A phenylalanine near the target's C-terminus anchors this site, with side chains from the nanobody's CDR1 and CDR2 gathered around its ring. The target is the ATP-cone domain of the transcriptional repressor NrdR from Anaeromyxobacter sp. All structures and binding changes here are computed predictions, not measurements.

Target sequence: PQVVKKDGRREAFDRAKIVEGVATACQKRPVSTEQVEALVSAVERQVQELGEREIRTTVIGEAVMQRLRTLDEVAYVRFASVYRAFRDVGE

Starting nanobody: EVQLVESGGGLVQPGRSLTLSCAASGSTFSGAVAGWYRQAPGKQRELVAAIWFLFTNYADSVKGRFTISRDNAKNSIYLQMNSLRPEDTALYYCARSGPFSPEFPYWGQGTQVTVSS

Backbone model:
Amino acid sequence: PQVVKKDGRREAFDRAKIVEGVATACQKRPVSTEQVEALVSAVERQVQELGEREIRTTVIGEAVMQRLRTLDEVAYVRFASVYRAFRDVGE
Amino acid sequence: EVQLVESGGGLVQPGRSLTLSCAASGSTFSGAVAGWYRQAPGKQRELVAAIWFLFTNYADSVKGRFTISRDNAKNSIYLQMNSLRPEDTALYYCARSGPFSPEFPYWGQGTQVTVSS
Repeated sequence: PQVVKKDGRREAFDRAKIVEGVATACQKRPVSTEQVEALVSAVERQVQELGEREIRTTVIGEAVMQRLRTLDEVAYVRFASVYRAFRDVGE
Repeated sequence: EVQLVESGGGLVQPGRSLTLSCAASGSTFSGAVAGWYRQAPGKQRELVAAIWFLFTNYADSVKGRFTISRDNAKNSIYLQMNSLRPEDTALYYCARSGPFSPEFPYWGQGTQVTVSS
């Protein structure tokens, strides 16, 4: 599906970007590469199950945070702190 | 050591376009918040555009005219500036966040953009 950004711009769904973001949050944590891949695959399936042609980036961000919370709480806090601050950035 | 180097500034006429580039060394843009700020003489530095993960944000004054992008292979970010106006005249800075933080401790030295008849 197409991913719709906050400003209305669109881009193709790019799994690699999600892997990169999750992997960064999990740096120096006891989280394997396989666990990161499984998380991202679960997010991918969740998005596909919505059946929408277009999805907002916040749908993906929330899905990632939800699963990170279960996977590793430190990685979750890392991702969430940037996500919340960035989501509200517009200064 | 993290270094950010901007390029692409110059003197252009109103209505024209410019593309700014920022290359990073010593660390990567991937996973970090990266952005462009600008400062006109006598004014406070202001956010122009930021990119992180799947998200982009823009100042209201540039929405629809400017586009931020990131190329992880070149470890670079870009600012495409279309329909330039005299009020876009400023020193433009590239910035990158620290780890796991939305704050920007890393800054380039800036590239000047002047929009004038």

Numbering runs sequentially along each chain, not by an antibody scheme. Every swap is made in the binder, on the current lead, which at first is the starting nanobody.

Between the current lead and the Leu54 to Ile variant, neither is predicted to bind better. In this CDR2 position, both isomers lie against target Lys17, Thr57 and Ile60 and make a backbone hydrogen bond to target Lys5. Leucine stays.

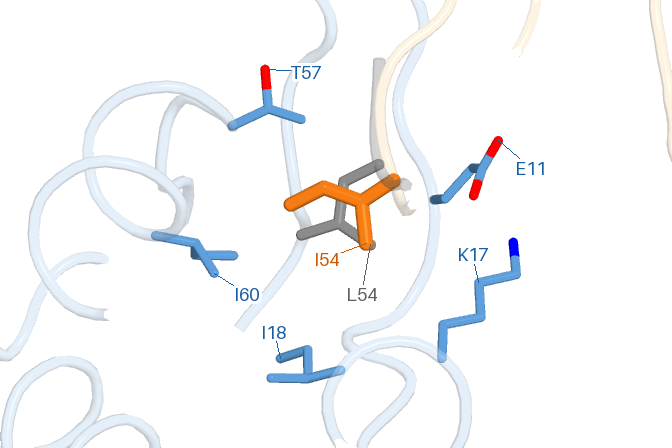
Leu54 to Ile, with the old side chain gray, the new one orange, and target residues including Lys17, Thr57 and Ile60 blue. Each close-up shows one of several predicted models, with close polar atoms joined by dashes; the text goes by what most predictions agree on, which may be fewer bonds.

The Ser30 to Asn variant, set against the current lead, is modelled as an equivalent binder. Serine in CDR1 already touches target Glu20, and the amide adds a hydrogen bond to it, perhaps only replacing one to water. The swap is not kept.

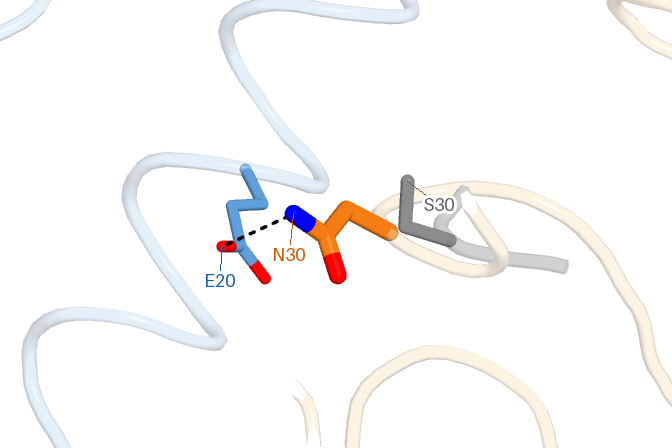
Ser30 to Asn beside target Glu20.

Under Asn57 to Lys, predicted affinity goes up. This CDR2 residue still rests on target Phe86, but trades a hydrogen bond to that residue's backbone for bonds to the backbone of target Arg87 and Val89. Lysine's reach and positive charge plausibly suit the carbonyls exposed where the helix ends. The variant becomes the current lead.

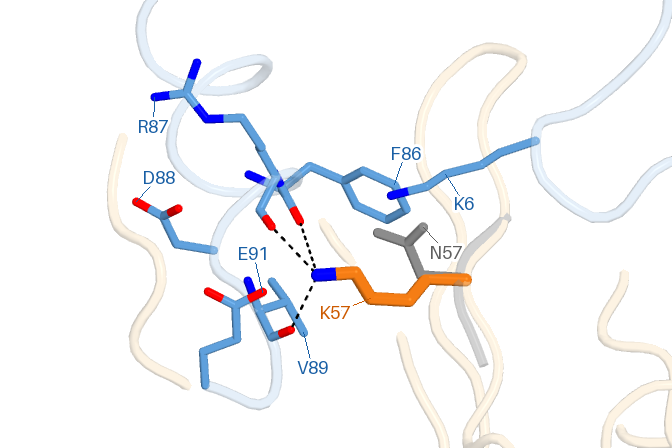
Asn57 to Lys with target Phe86, Arg87 and Val89.

Phe100 to Trp has no expected effect on affinity. Either ring in this CDR3 position leans on target Arg78, and tryptophan's added hydrogen bond to the backbone of target Thr24 brings no evident gain. Phenylalanine remains.

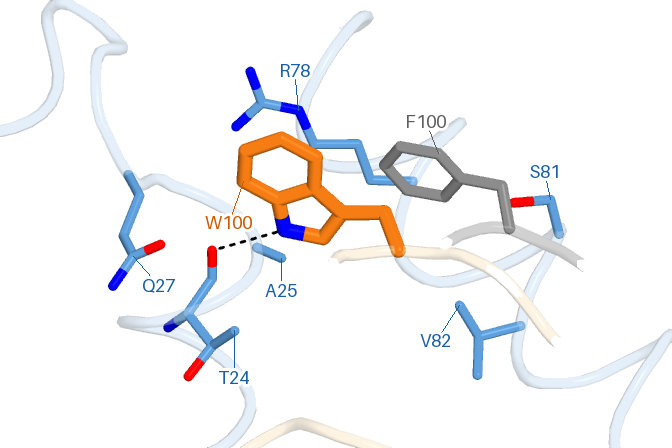
Phe100 to Trp near target Thr24 and Arg78.

If Ser97 to Ala is built into the binder, the target is predicted to find it a tighter partner. Neither side chain at this CDR3 position keeps in touch with the target, so the contacts do not explain the gain. Ala97 is carried forward.

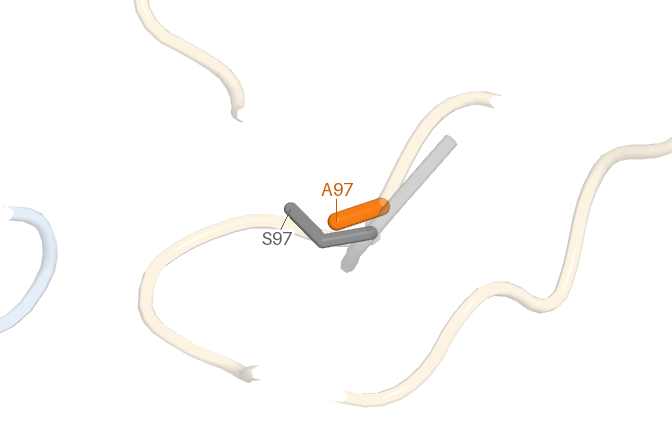
Ser97 to Ala, with no target residue close enough to draw.

Bearing Val33 to Leu and Pro99 to Leu, the nanobody is predicted to bind more strongly. In CDR1, the longer Leu33 keeps target Phe86 and also reaches Ala85. In CDR3, Leu99 grazes target Thr24 and Gln27 where proline had no lasting contact, and the backbone of binder Phe100 gains a hydrogen bond to target Ser81. Neither swap can be credited alone, and both join the current lead.

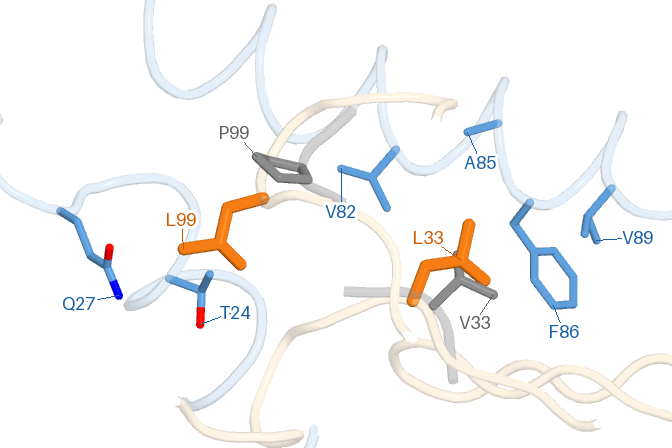
Val33 to Leu and Pro99 to Leu with target Thr24, Gln27, Ala85 and Phe86.

Of the current lead and the Phe104 to Pro variant, the better predicted binder is the lead. This CDR3 ring covers target Val89, a contact proline loses. Binder Ser30 and Gly31 also release target Glu20, suggesting a wider shift in the fit.

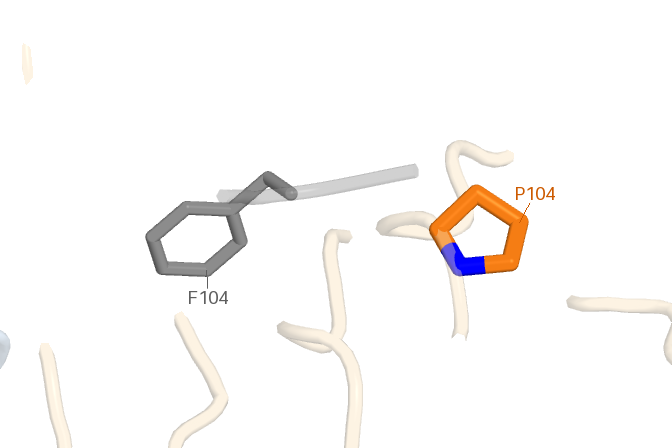
Phe104 to Pro, with the old binder laid onto the new pose and no target residue close enough to draw.

The variant with Lys57 to Asn and Pro105 to Ala, set against the current lead, is a far weaker binder in the model. Asn57 still touches target Phe86 but loses the hydrogen bonds to the backbone of Phe86, Arg87 and Val89. CDR3 position 105 has no stable target contact either way. The lost bonds are the likelier cause, though this pair cannot establish that, and both swaps are dropped.

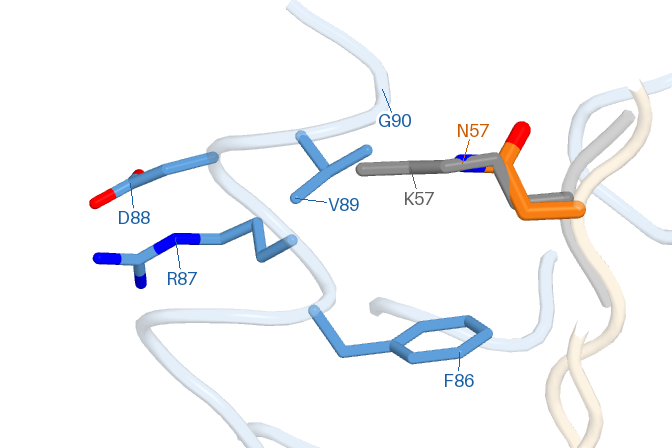
Lys57 to Asn beside target Phe86 through Gly90.

Under Phe100 to Gln, modelled affinity goes down. Glutamine stays against target Arg78 and hydrogen-bonds to Gln27 and the Thr24 backbone, but gives up the packing on Thr24 and the backbone bond to Ser81. New polar contacts seem a poor exchange for an aromatic face, and the lead stands.

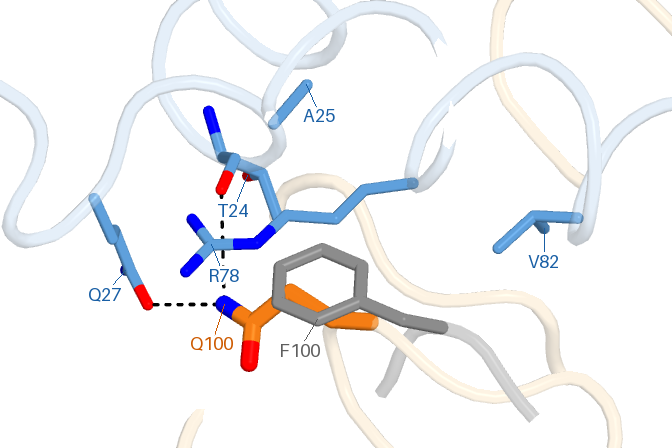
Phe100 to Gln among target Thr24, Gln27 and Arg78.

The expected effect of Lys57 to Asn alone is severely detrimental to affinity. Asparagine finds a hydrogen bond to target Lys6 but loses those to the backbone of target Phe86, Arg87 and Val89. This swap thus suffices for a large loss without any change at binder position 105, and lysine stays.

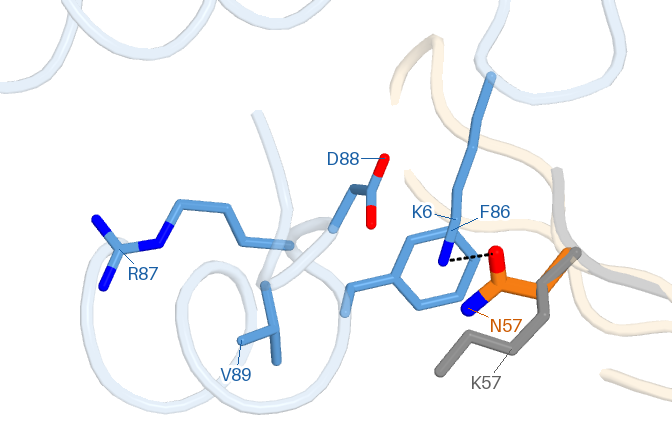
Lys57 to Asn with target Lys6 and Phe86 through Val89.

If Lys57 to Gln is introduced, the target is predicted to find the binder a much looser partner. Glutamine is longer than asparagine, yet it too merely rests on target Phe86 without the backbone bonds. A neutral amide apparently cannot stand in for lysine's charged tip, and the variant is set aside.

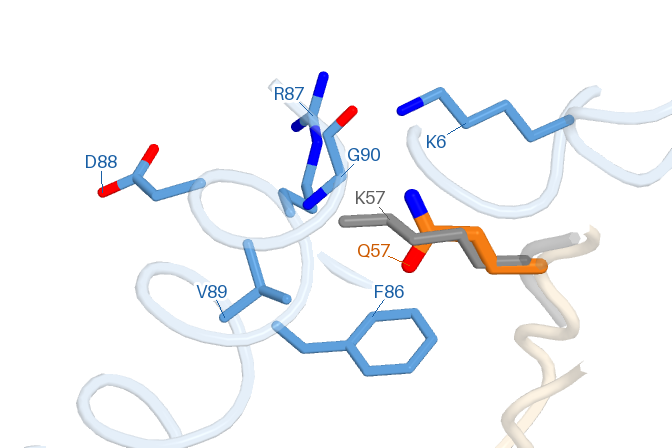
Lys57 to Gln near target Phe86, Arg87 and Val89.

Bearing Thr56 to Tyr, the nanobody is expected to bind less strongly. The CDR2 threonine only brushes target Lys5, Asp7 and Phe86, whereas tyrosine lies against Lys5 and hydrogen-bonds to Lys17. These added contacts leave the loss unexplained. Threonine is retained.

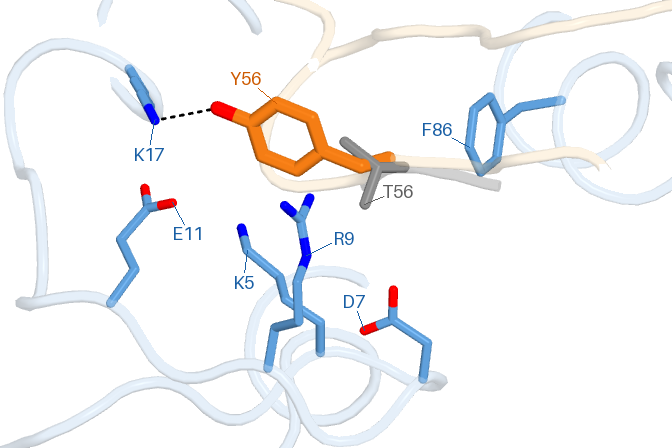
Thr56 to Tyr with target Lys5, Asp7 and Lys17.

Between the current lead and the Ala50 to Ile variant, the lead is the better predicted binder. Alanine in CDR2 sits on target Phe86. Isoleucine also reaches target Val89, but binder Leu33 loses target Ala85 and binder Asp60 nears the like-charged target Glu91. The extra bulk may push the partners out of register.

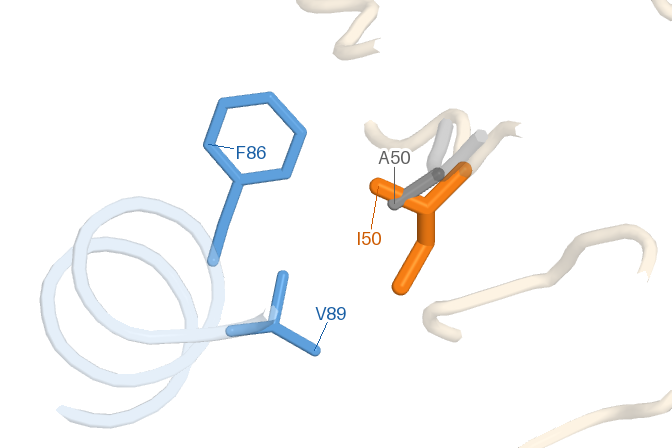
Ala50 to Ile beside target Phe86 and Val89.

The Trp52 to Val variant, set against the current lead, is computed to be a weaker binder. The CDR2 indole spans target Phe79, Val82, Tyr83 and Phe86, while valine reaches only Val82 and Phe86. It is probably too small for this aromatic patch, and tryptophan stays.

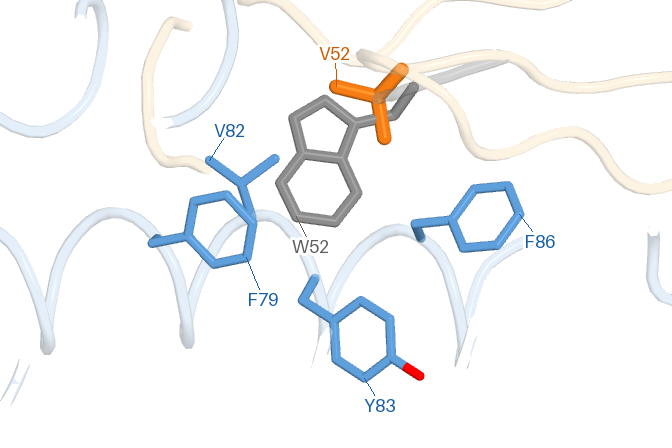
Trp52 to Val with target Phe79, Val82, Tyr83 and Phe86.

Under Phe53 to Leu and Phe55 to Trp, both in CDR2, predicted affinity falls. Leu53 keeps target Gly21 and Phe79 but exchanges the nonpolar Ile18 for Glu20. Trp55 loses target Thr58, adds Gly61 and Phe79, and hydrogen-bonds to Thr57. Either change in size could spoil the fit, and neither is kept.

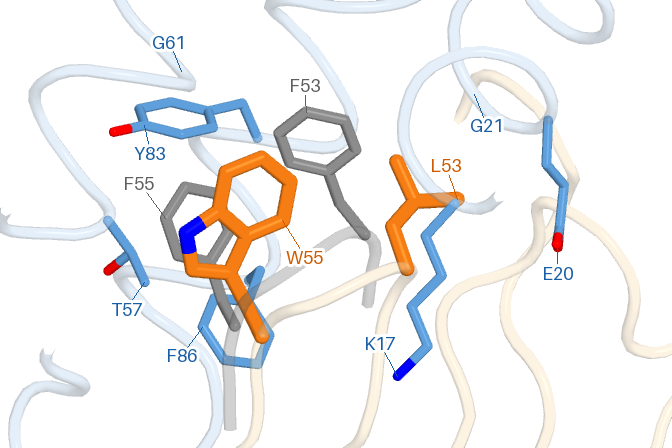
Phe53 to Leu and Phe55 to Trp among target Glu20, Gly21, Thr57 and Tyr83.

The predicted effect of Phe53 to Asp on affinity is strongly detrimental. The ring's contacts with target Ile18, Gly21 and Phe79 vanish, and a carboxylate lands near target Glu20. Lost hydrophobic packing and charge repulsion probably compound each other. The lead is unchanged.

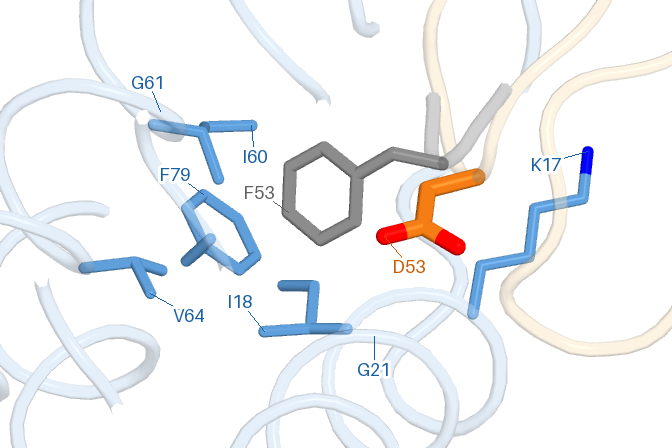
Phe53 to Asp with target Ile18, Gly21 and Phe79.

If Pro102 to Leu is engineered into CDR3, the binder is expected to be a looser partner. Proline only skims target Ala85, whereas leucine presses on Val82, Arg84 and Ala85. However, binder Leu33 and Leu47 lose target Ala85 and Val89, respectively, so the new packing may displace the old. Proline stays.

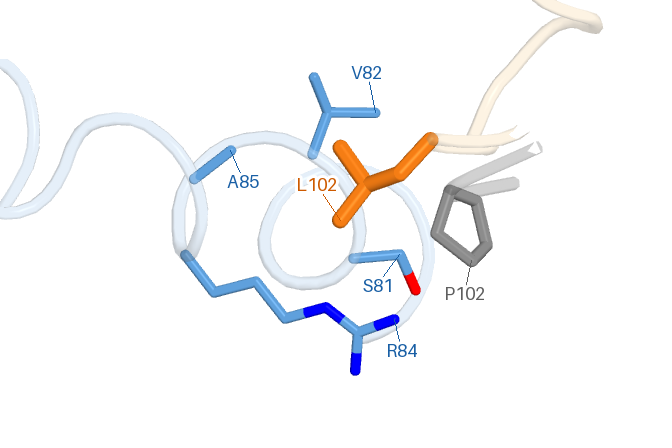
Pro102 to Leu near target Val82, Arg84 and Ala85.

Bearing Ala50 to Asn and Leu54 to Glu, the nanobody is predicted to bind far less strongly. Asn50 still meets target Phe86. Glu54 forms a salt bridge with target Lys5, but approaches the like-charged Glu11 and loses leucine's hold on Ile18, Thr57 and Ile60. Both swaps put polar groups in place of nonpolar packing, so either could contribute. Both are discarded.

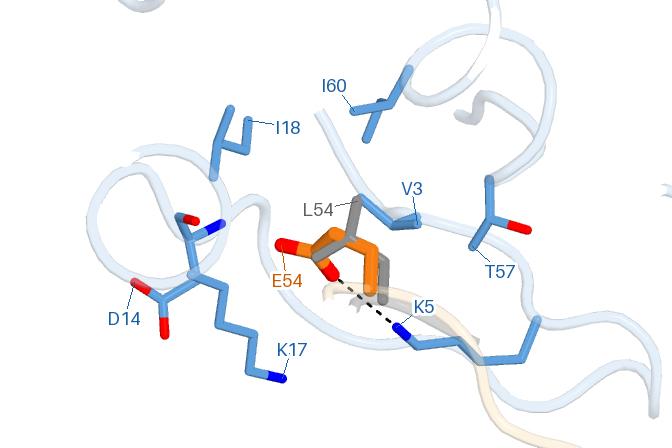
Leu54 to Glu with target Lys5, Lys17, Ile18 and Ile60.

Of the current lead and the variant with Phe55 to Met and Phe100 to Tyr, neither is modelled as the better binder. Methionine keeps target Thr57, Tyr83 and Phe86, though not Thr58. Tyrosine preserves the old ring's contacts and adds a hydrogen bond to target Gln27. Both look tolerated, though opposing effects could cancel, and the lead stands.

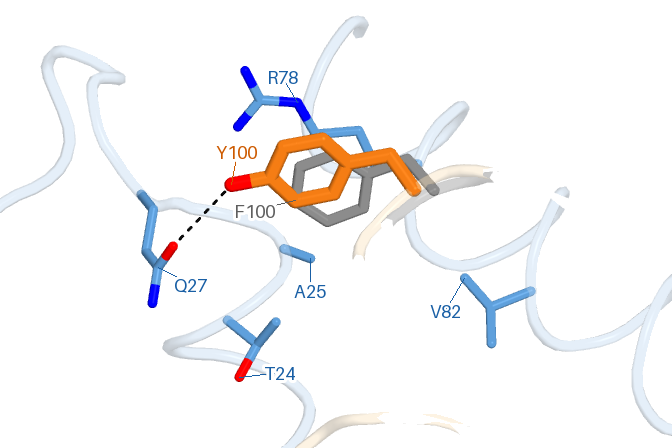
Phe100 to Tyr beside target Thr24, Gln27 and Arg78.

The best design overall carries Val33 to Leu, Asn57 to Lys, Ser97 to Ala and Pro99 to Leu. It is predicted to bind far better than the starting nanobody, with a confidently modelled interface.

Final sequence: EVQLVESGGGLVQPGRSLTLSCAASGSTFSGALAGWYRQAPGKQRELVAAIWFLFTKYADSVKGRFTISRDNAKNSIYLQMNSLRPEDTALYYCARAGLFSPEFPYWGQGTQVTVSS

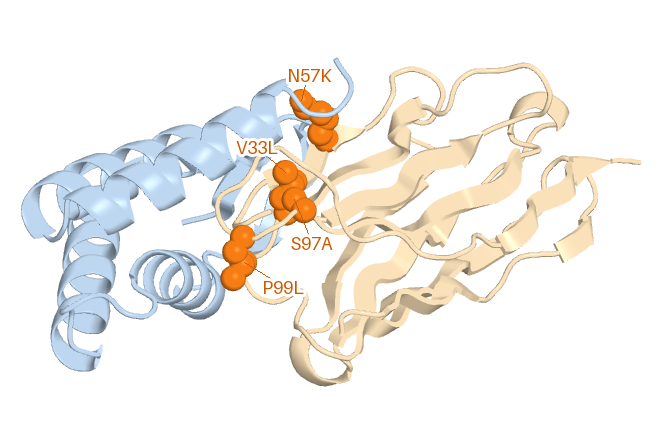
The final complex, with the target pale blue, the binder pale orange and the side chains that differ from the start as orange spheres.

The predictions favor a binder whose CDR2 lays hydrophobic side chains across target Ile18, Ile60, Phe79, Tyr83 and Phe86. That means a broad ring at binder position 52, phenylalanine at 53, leucine or isoleucine at 54, and phenylalanine or possibly methionine at 55. Beside them, binder position 57 needs lysine to bond to the target backbone at Phe86, Arg87 and Val89. In CDR3, they favor an aromatic ring at 100 against target Arg78, phenylalanine at 104 against target Val89, and alanine at 97. The binder's leucines at 33 and 99 are supported only as a pair.

They disfavor neutral amides at binder positions 57 and 100, larger side chains at 50, 56 and 102, and an acid at 53 or perhaps 54, near target Glu20 and Glu11. Extra hydrogen bonds or packing do not by themselves raise predicted affinity, so the binder fares best when the hydrophobic patch and the lysine's backbone bonds are preserved together.